Engineer: A tyrosine stands out from a helix at the site we are looking at, on the single-stranded DNA-binding protein of Phytoactinopolyspora. The binder is a nanobody, numbered straight along its chain rather than by an antibody scheme.

Target sequence: MGVPSERLEHRNEIRLVGRIAAEPKARVLPSGDELVSVRLVVERPPDATARSRRASVDTMTCVGWTPMARYWLQMVEKDDVVEVTGSLRRRFWRSAEGPRNRYEVEVTRATLLTGEANQDSPGTDADVVPLKGGGGVSGV

Starting nanobody: EVKLVESGGGLVQPGGSLRLSCAASGSDSRLRLMGWYRQTPGKQRDLVADIPRYGRANYGDSVKGRFTISRDNTKNTVYLQMNSLKPEDTAVYYCYGLDRNLQPYWGQGTQVTVSS

This is the structural model for those sequences.
Amino acid sequence: MGVPSERLEHRNEIRLVGRIAAEPKARVLPSGDELVSVRLVVERPPDATARSRRASVDTMTCVGWTPMARYWLQMVEKDDVVEVTGSLRRRFWRSAEGPRNRYEVEVTRATLLTGEANQDSPGTDADVVPLKGGGGVSGV
Amino acid sequence: EVKLVESGGGLVQPGGSLRLSCAASGSDSRLRLMGWYRQTPGKQRDLVADIPRYGRANYGDSVKGRFTISRDNTKNTVYLQMNSLKPEDTAVYYCYGLDRNLQPYWGQGTQVTVSS
């Protein structure tokens, strides 16, 4: 075994584009910490075998803990298409039925993707519109 | 198109109160975000408060605890209750909104003057 390359850097990066399934939920925990959560529905690519022509989807819980992530997530509404970047986190807790865990995406950035609903111009890119003010700062 | 119409500005003594209103009308007046910015001559517009259609309001540091923003989604109207007004709150207050495509709209502004 040779010397490891100075450090093998761990990586936990998620990027999803999907549809918001329901209105965002804002909560304040007993600790005083605030969070906003959404459920994101992501379609799977069509299966080339044709047997899987039904829209298969994955639903992910995405959670914003930082002020900026919470601000962005509160702006979205049901059926919006959004891009979410963040990290995959496994949350553990105890319930009356015993230990529980759930995978969540911890949101670093969320961007509303506006379609061409009000424009018929070919070649107009889907609008990726950062939130106004300091809200567009990447990574916060 | 969206049109934002402000009302409620005026002259008030220090320690007093005012309530601003802003109604949105037009073909896409169901705004994701509504709020208020203020501007003094020679300076940039500063966030006073904004509020998403669903969720919690956000306030500028200088107005926290003194100002309260609220909105009535059935009337497409946002309100700013301004209490404990100070001379430094003197500014033109602009209504602001983002439509469903995050396109910004501004009102024409209403003057608030806090003077003894």
């Amino acid at each position: 075994m040779g010397v490891p390359s100075e450090r093998l850097e761990h990586r936990n990066e998620i990027r999803l584009v999907g549809r918001i399934a329901a209105e965002p939920k804002a909560r304040v925990l007993p600790s005083g910490d605030e969070l906003v959560s959404v459920r994101l529905v992501v379609e799977r690519p069509p299966d080339a075998t044709a047997r899987s022509r039904r829209a298969s989807v994955d639903t992910m819980t995405c959670v914003g803990w930082t002020p900026m992530a919470r601000y962005w997530l509160q702006m979205v509404e049901k059926d919006d298409v959004v891009e979410v970047t963040g990290s995959l986190r496994r949350r553990f807790w105890r319930s009356a039925e015993g230990p529980r865990n759930r995978y969540e995406v911890e949101v670093t950035r969320a961007t509303l993707l506006t379609g061409e609903a009000n424009q018929d111009s070919p070649g107009t890119d889907a609008d990726v519109v950062p939130l106004k003010g300091g809200g567009g700062v990447s990574g916060v | 198109e969206v049109k934002l119409v402000e009302s409620g500005g005026g002259l008030v003594q220090p320690g007093g109160s005012l309530r601003l209103s802003c109604a949105a009308s037009g073909s896409d007046s169901r705004l994701r975000l509504m709020g208020w910015y203020r501007q003094t001559p020679g300076k940039q517009r500063d966030l006073v408060a904004d509020i998403p259609r669903y969720g919690r309001a956000n306030y500028g540091d200088s107005v926290k605890g003194r100002f309260t923003i609220s909105r009535d989604n059935t009337k497409n109207t946002v309100y700013l209750q301004m209490n404990s007004l100070k001379p430094e709150d003197t500014a033109v207050y602009y209504c602001y909104g983002l439509d469903r495509n995050l396109q910004p709209y501004w009102g024409q502004g209403t003057q608030v003057t806090v003077s003894s």

How do they meet?

Analyst: All structures and binding outcomes here are computer predictions, not measurements. That tyrosine, target Y71, touches binder D50 and N58 in CDR2 and hydrogen-bonds to D50. In CDR1, binder R30 and R32 pair with target E77 and D80, while in CDR3, binder L102 lies against target L112, V129 and L131.

Engineer: This design is the current lead, then. What does P52L do in CDR2, where the proline rests on target Q74?

Analyst: Predicted affinity decreases. The leucine reaches target Y71 and M75 as well as Q74, and the binder shifts. The extra contact may not repay the loss of proline's restraint on the loop, so P52 stays.

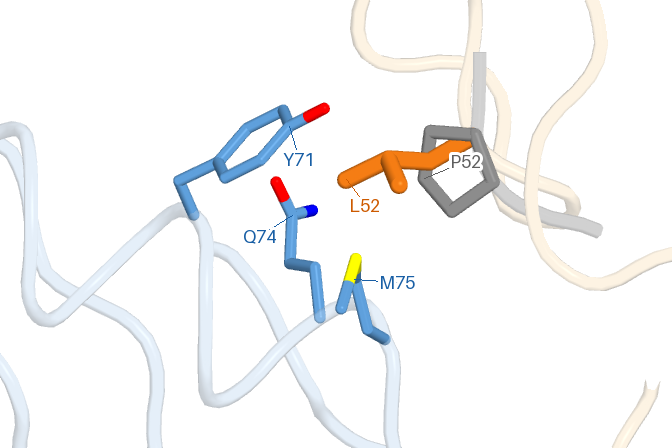
P52L beside target Y71, Q74 and M75, with the old side chain gray, the new one orange and target residues blue. These views use one predicted model apiece and draw its polar contacts as dashes; some don't hold up in repeat predictions, and the text doesn't count them.

Engineer: Binder Y54, in the same loop, lies against target E23 and E77. What about Y54N?

Analyst: Predicted affinity is essentially unchanged, and the substitution is not kept. The pose adjusts and the asparagine only grazes E23, which suggests the ring's contacts contribute little overall.

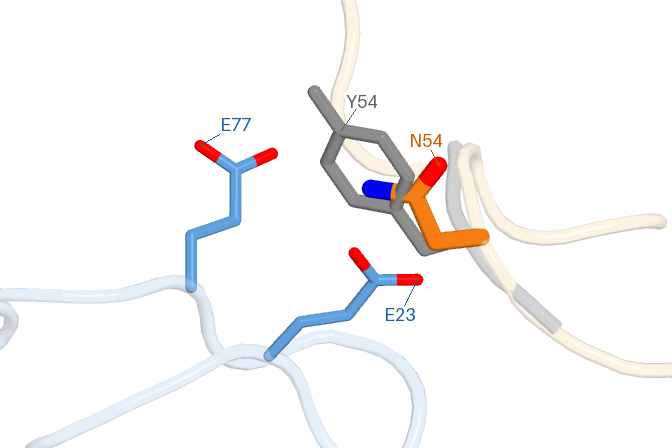
Y54N with target E23 and E77.

Engineer: Binder R56, also in CDR2, forms a salt bridge with target E34. How does R56F fare?

Analyst: It is a better predicted binder and becomes the current lead. In a shifted pose, the phenylalanine sits among target A26, R27, V28, E34, V36, R70 and Q74, and its backbone hydrogen-bonds to Q74. Covering the nonpolar alanine and valines is probably worth more than the salt bridge was.

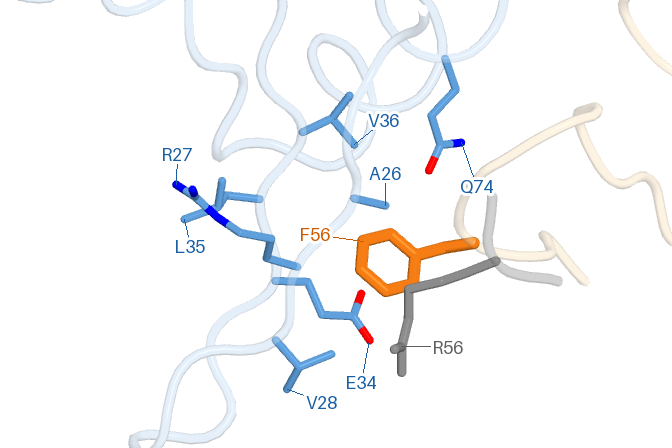
R56F among target A26, R27, V28, E34, L35, V36 and Q74.

Engineer: In CDR3, binder N101 just brushes target T114. What happens with N101R?

Analyst: Predicted binding stays level, so the current lead stands. The binder moves and the arginine forms a salt bridge with target E116. The cost of pulling both charges from water may cancel their attraction.

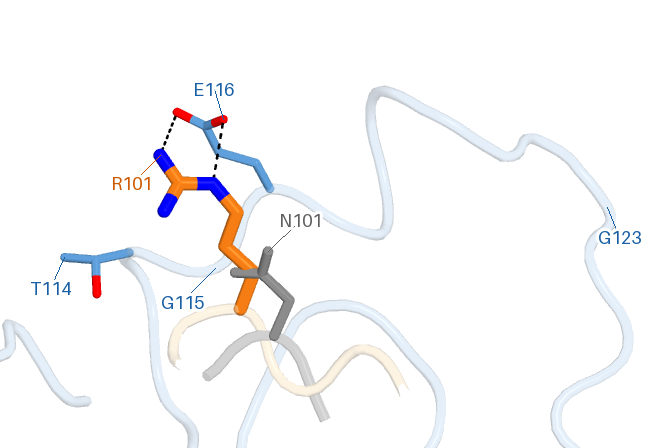
N101R near target T114, G115, E116 and G123.

Engineer: And L33R in CDR1, where the leucine contacts target M75?

Analyst: The variant is neither a better nor a poorer predicted binder, and L33 remains. The arginine still meets M75 and adds packing and a hydrogen bond with target Y71. Its long hydrocarbon stem plausibly stands in for leucine, with little net benefit from the polar tip.

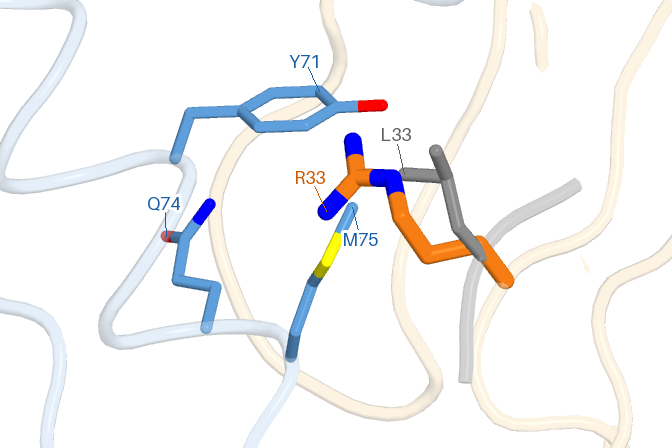
L33R with target Y71, Q74 and M75.

Engineer: Take Y54F/L98V/N101F together. Binder Y54 now rests on target E23, while L98 and N101 in CDR3 skim target M75 and T114, respectively.

Analyst: There is no appreciable change in predicted affinity, and none is carried forward. F54 grazes target Q74, V98 has no lasting contact, and F101 skims T114. The shifted pose also brings binder D50 against target Y71. These side chains look peripheral, though opposing effects could be cancelling.

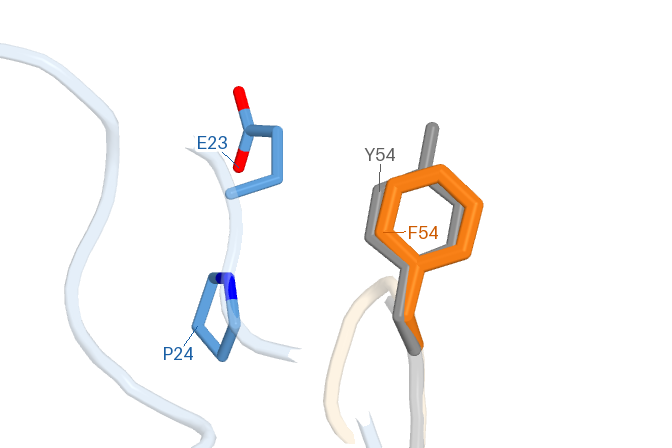
Y54F, from the combined variant, with target E23 and P24.

Engineer: Binder R32 in CDR1 has a salt bridge to target D80 and a hydrogen bond to the backbone of target M75. What does R32H give?

Analyst: A far poorer predicted binder, which is set aside. Its placement on the target is too uncertain to describe contacts. Histidine is shorter and mostly uncharged, so it probably cannot reproduce arginine's two interactions.

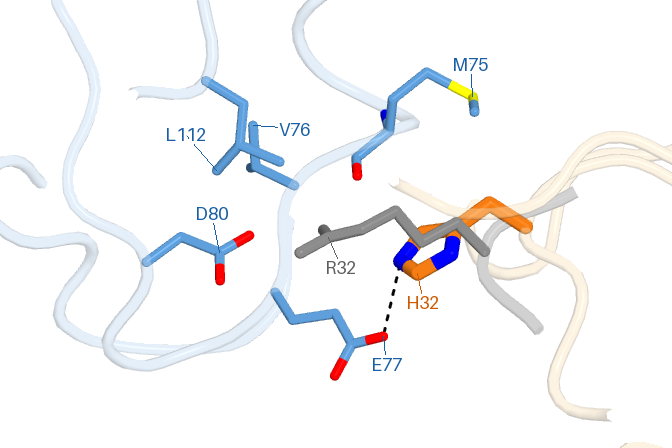
R32H with target M75, V76, E77, D80 and L112.

Engineer: How about R32N, replacing that same link to target M75 and D80?

Analyst: Predicted affinity decreases, and R32 is retained. The nanobody adopts a different pose, with the asparagine against target Y71, Q74 and M75, hydrogen-bonding to Q74 and the Y71 backbone. These neutral contacts apparently do not make up for the D80 pairing.

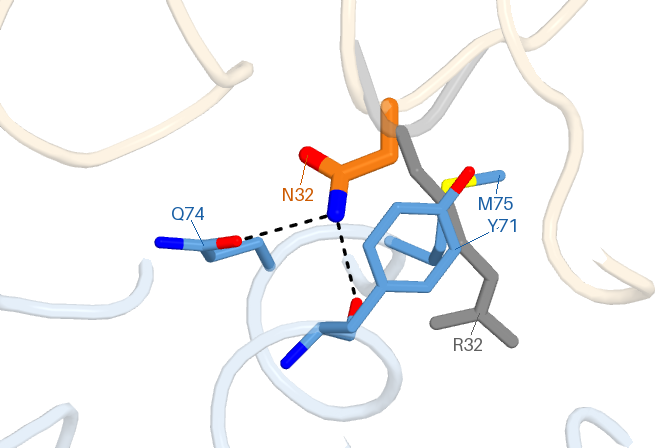
R32N with target Y71, Q74 and M75, the old binder laid onto the new pose.

Engineer: What does Y54F do alone, given the tyrosine's contact with target E23?

Analyst: It leaves predicted affinity about where it was and is not adopted. Despite some movement of the binder, the phenylalanine also lies on E23, so the hydroxyl seems dispensable.

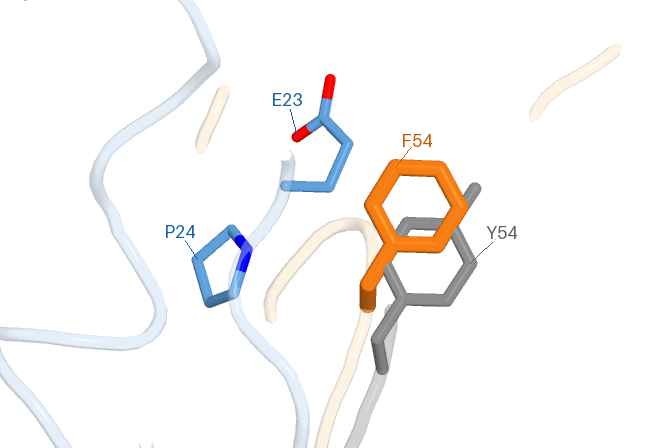
Y54F beside target E23 and P24.

Engineer: And Y54I, at that same contact with target E23?

Analyst: Predicted affinity increases, and the current lead now carries Y54I/R56F. The isoleucine still touches E23. As the pose adjusts, binder D50 gains packing against target Y71, while binder F56 loses its packing against target Q74. A compact, branched side chain may seat the loop better, but the contacts alone do not explain the gain.

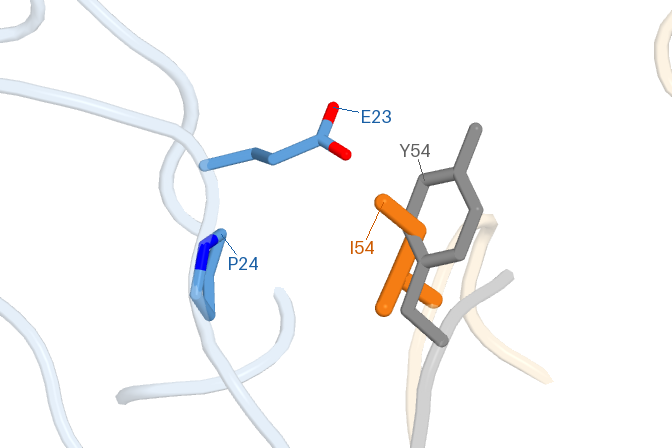
Y54I beside target E23 and P24.

Engineer: Consider A57S/D99G/N101R. Binder A57 in CDR2 and D99 in CDR3 have no persistent target contact, and N101 now lightly touches target E116.

Analyst: This variant is a better predicted binder, and all three substitutions enter the current lead. The pose shifts, but S57 and G99 have no stable partners, and R101 only brushes target T114, E116 and Q119. Added positive charge might suit this acidic site, or the loops might settle differently. No single substitution can be credited, and N101R alone made no clear difference earlier.

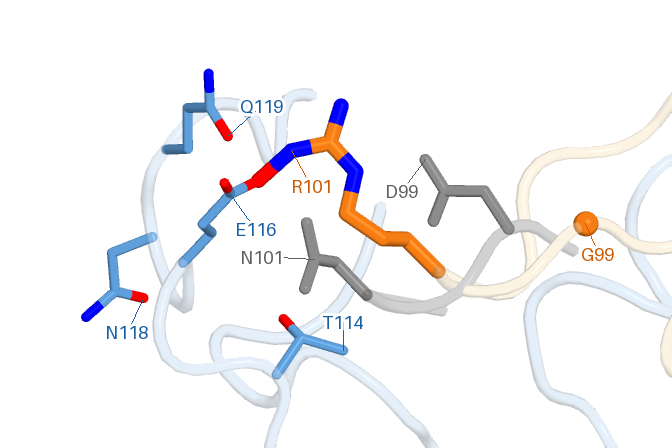
N101R and D99G with target T114, E116, N118 and Q119.

Engineer: Binder R32 now lies against target E77 as well as bonding to D80 and the M75 backbone. What follows from R32E?

Analyst: Predicted affinity decreases sharply, so the arginine stays. No reliable pose emerges. Glutamate would put a negative charge near target E77 and D80, likely turning attraction into repulsion.

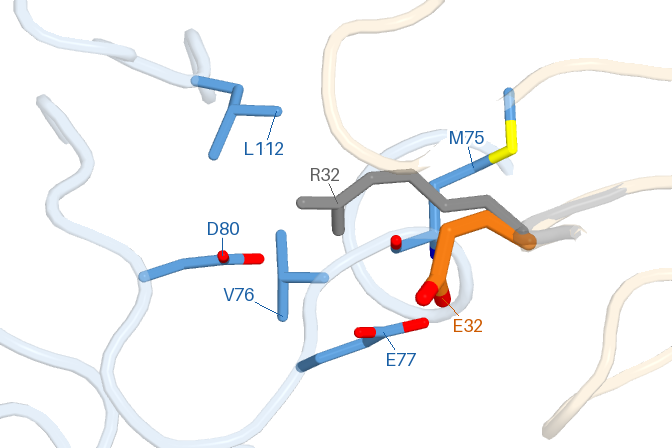
R32E laid onto the earlier design's pose, with target M75, V76, E77, D80 and L112.

Engineer: Binder I54 sits against target E23. How does I54R compare?

Analyst: The two are comparable predicted binders, and I54 is kept. The arginine makes a salt bridge with E23 in an adjusted pose. That pairing may simply balance whatever the isoleucine provides.

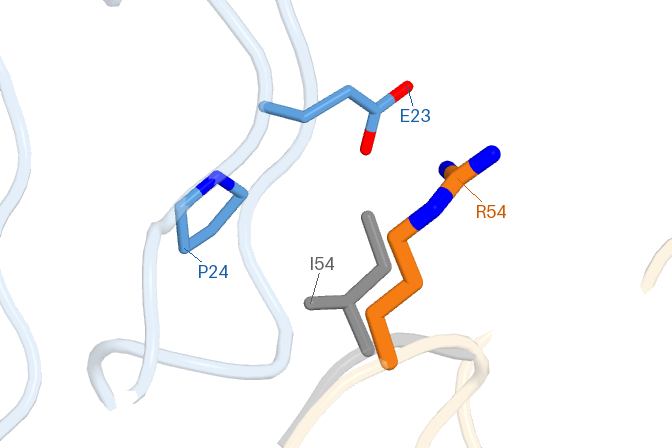
I54R with target E23 and P24.

Engineer: Binder F56 contacts target A26, V28, E34, V36 and R70, and its backbone hydrogen-bonds to target Q74. What about F56P?

Analyst: That is a much poorer predicted binder and is dropped. Proline touches only A26 and Q74, the hydrogen bond disappears, and the shift takes binder R32 off target E77. Its small ring probably leaves the patch largely uncovered, and its constrained backbone may distort the loop.

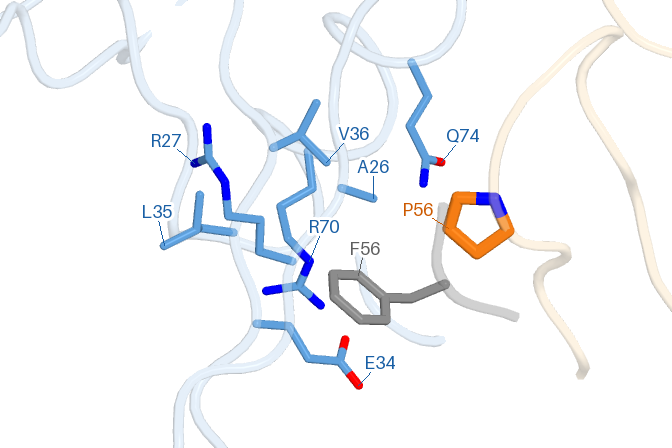
F56P with target A26, R27, E34, L35, V36, R70 and Q74.

Engineer: What of F56Y/Y96T/R100I? Binder F56 occupies that same patch. In CDR3, Y96 has no regular target partner, and R100 forms a salt bridge with target E77.

Analyst: There is a large decrease in predicted affinity, and the current lead holds. In a shifted pose, Y56 keeps most of the ring's contacts, loses target V28 and adds hydrogen bonds to the backbones of target R27 and L35. Neither T96 nor I100 holds a contact. Burying a hydroxyl or losing the R100 salt bridge could each be costly, but this variant cannot separate the three substitutions.

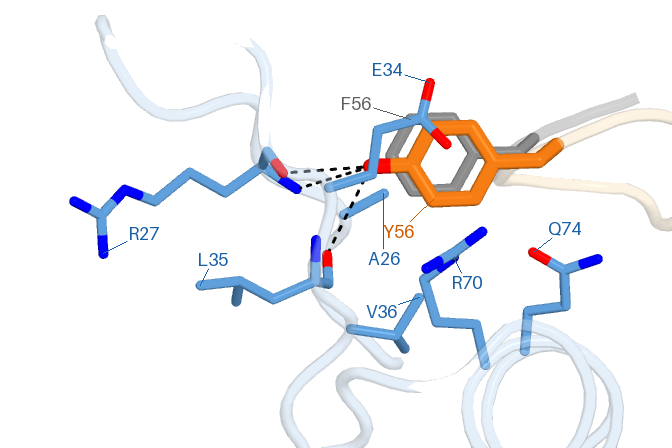
F56Y, from the combined variant, with target A26, R27, E34, L35, V36, R70 and Q74.

Engineer: And Y96M by itself, where the binder's tyrosine makes no sustained contact?

Analyst: Predicted affinity hardly moves, so Y96 remains. The methionine grazes target P130, and the pose change brings binder R32 against target L112. The position seems too marginal for this exchange to matter.

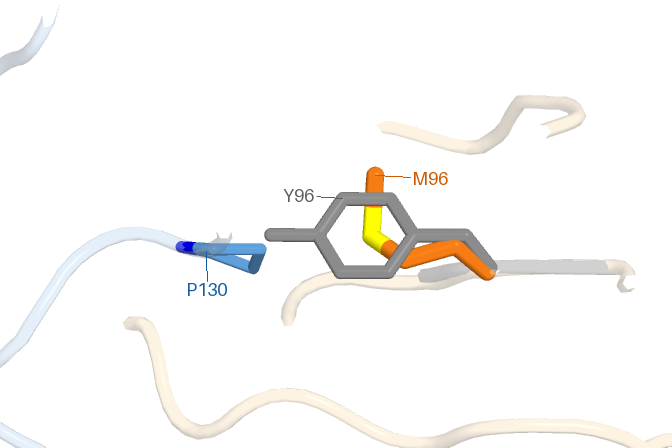
Y96M with target P130, the old binder laid onto the new pose.

Engineer: Binder L98 in CDR3 makes glancing contact with target M75. What does L98R do?

Analyst: It gives a similar predicted binder and is not taken up. With the binder repositioned, the arginine lies against target D127 and hydrogen-bonds to its backbone. That stretch near the target's end may be flexible, making a contact there worth little.

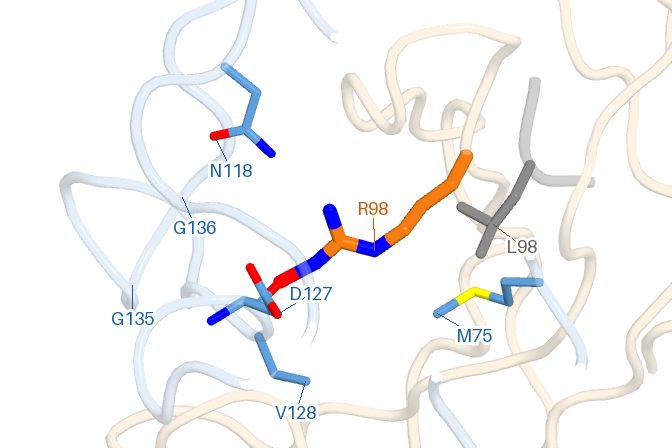
L98R with target M75, N118, D127, V128, G135 and G136.

Engineer: Which design comes out best overall?

Analyst: The one carrying Y54I/R56F/A57S/D99G/N101R. It is a far better predicted binder than the start, although confidence in its modelled interface is only moderate.

Final sequence: EVKLVESGGGLVQPGGSLRLSCAASGSDSRLRLMGWYRQTPGKQRDLVADIPRIGFSNYGDSVKGRFTISRDNTKNTVYLQMNSLKPEDTAVYYCYGLGRRLQPYWGQGTQVTVSS

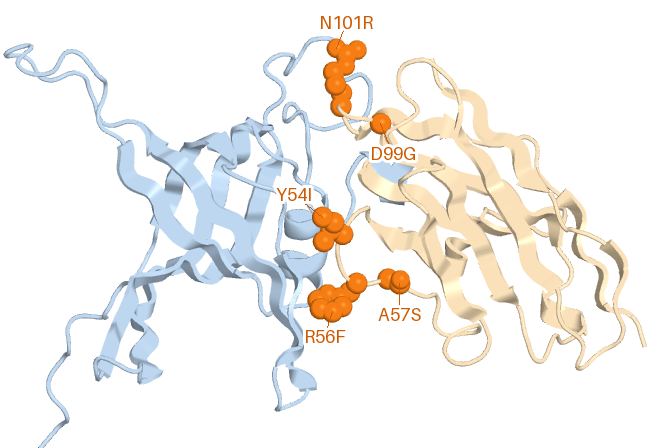
The whole final complex, with the target pale blue, the binder pale orange and side chains that differ from the start as orange spheres.

Engineer: So what does this target want from a binder?

Analyst: The predictions favor arginine at binder position 32, reaching target D80 and the M75 backbone, and phenylalanine at 56, covering the patch around target A26, V28 and V36. They prefer proline to leucine at 52, and isoleucine to tyrosine at 54, where arginine does about as well as isoleucine. A57S/D99G/N101R is favored as a set.

Around these, binder D50 and N58 meet target Y71, binder R30 and R100 pair with target E77, binder L33 covers target M75, and binder L102 lies on target L112 and V129. Most of these supporting positions are not tested individually.

The predictions argue against histidine, asparagine or glutamate at 32, proline at 56, and the F56Y/Y96T/R100I combination. They also give little reward for simply adding a polar contact: single arginine substitutions at 33, 54, 98 and 101 each make one without increasing predicted affinity.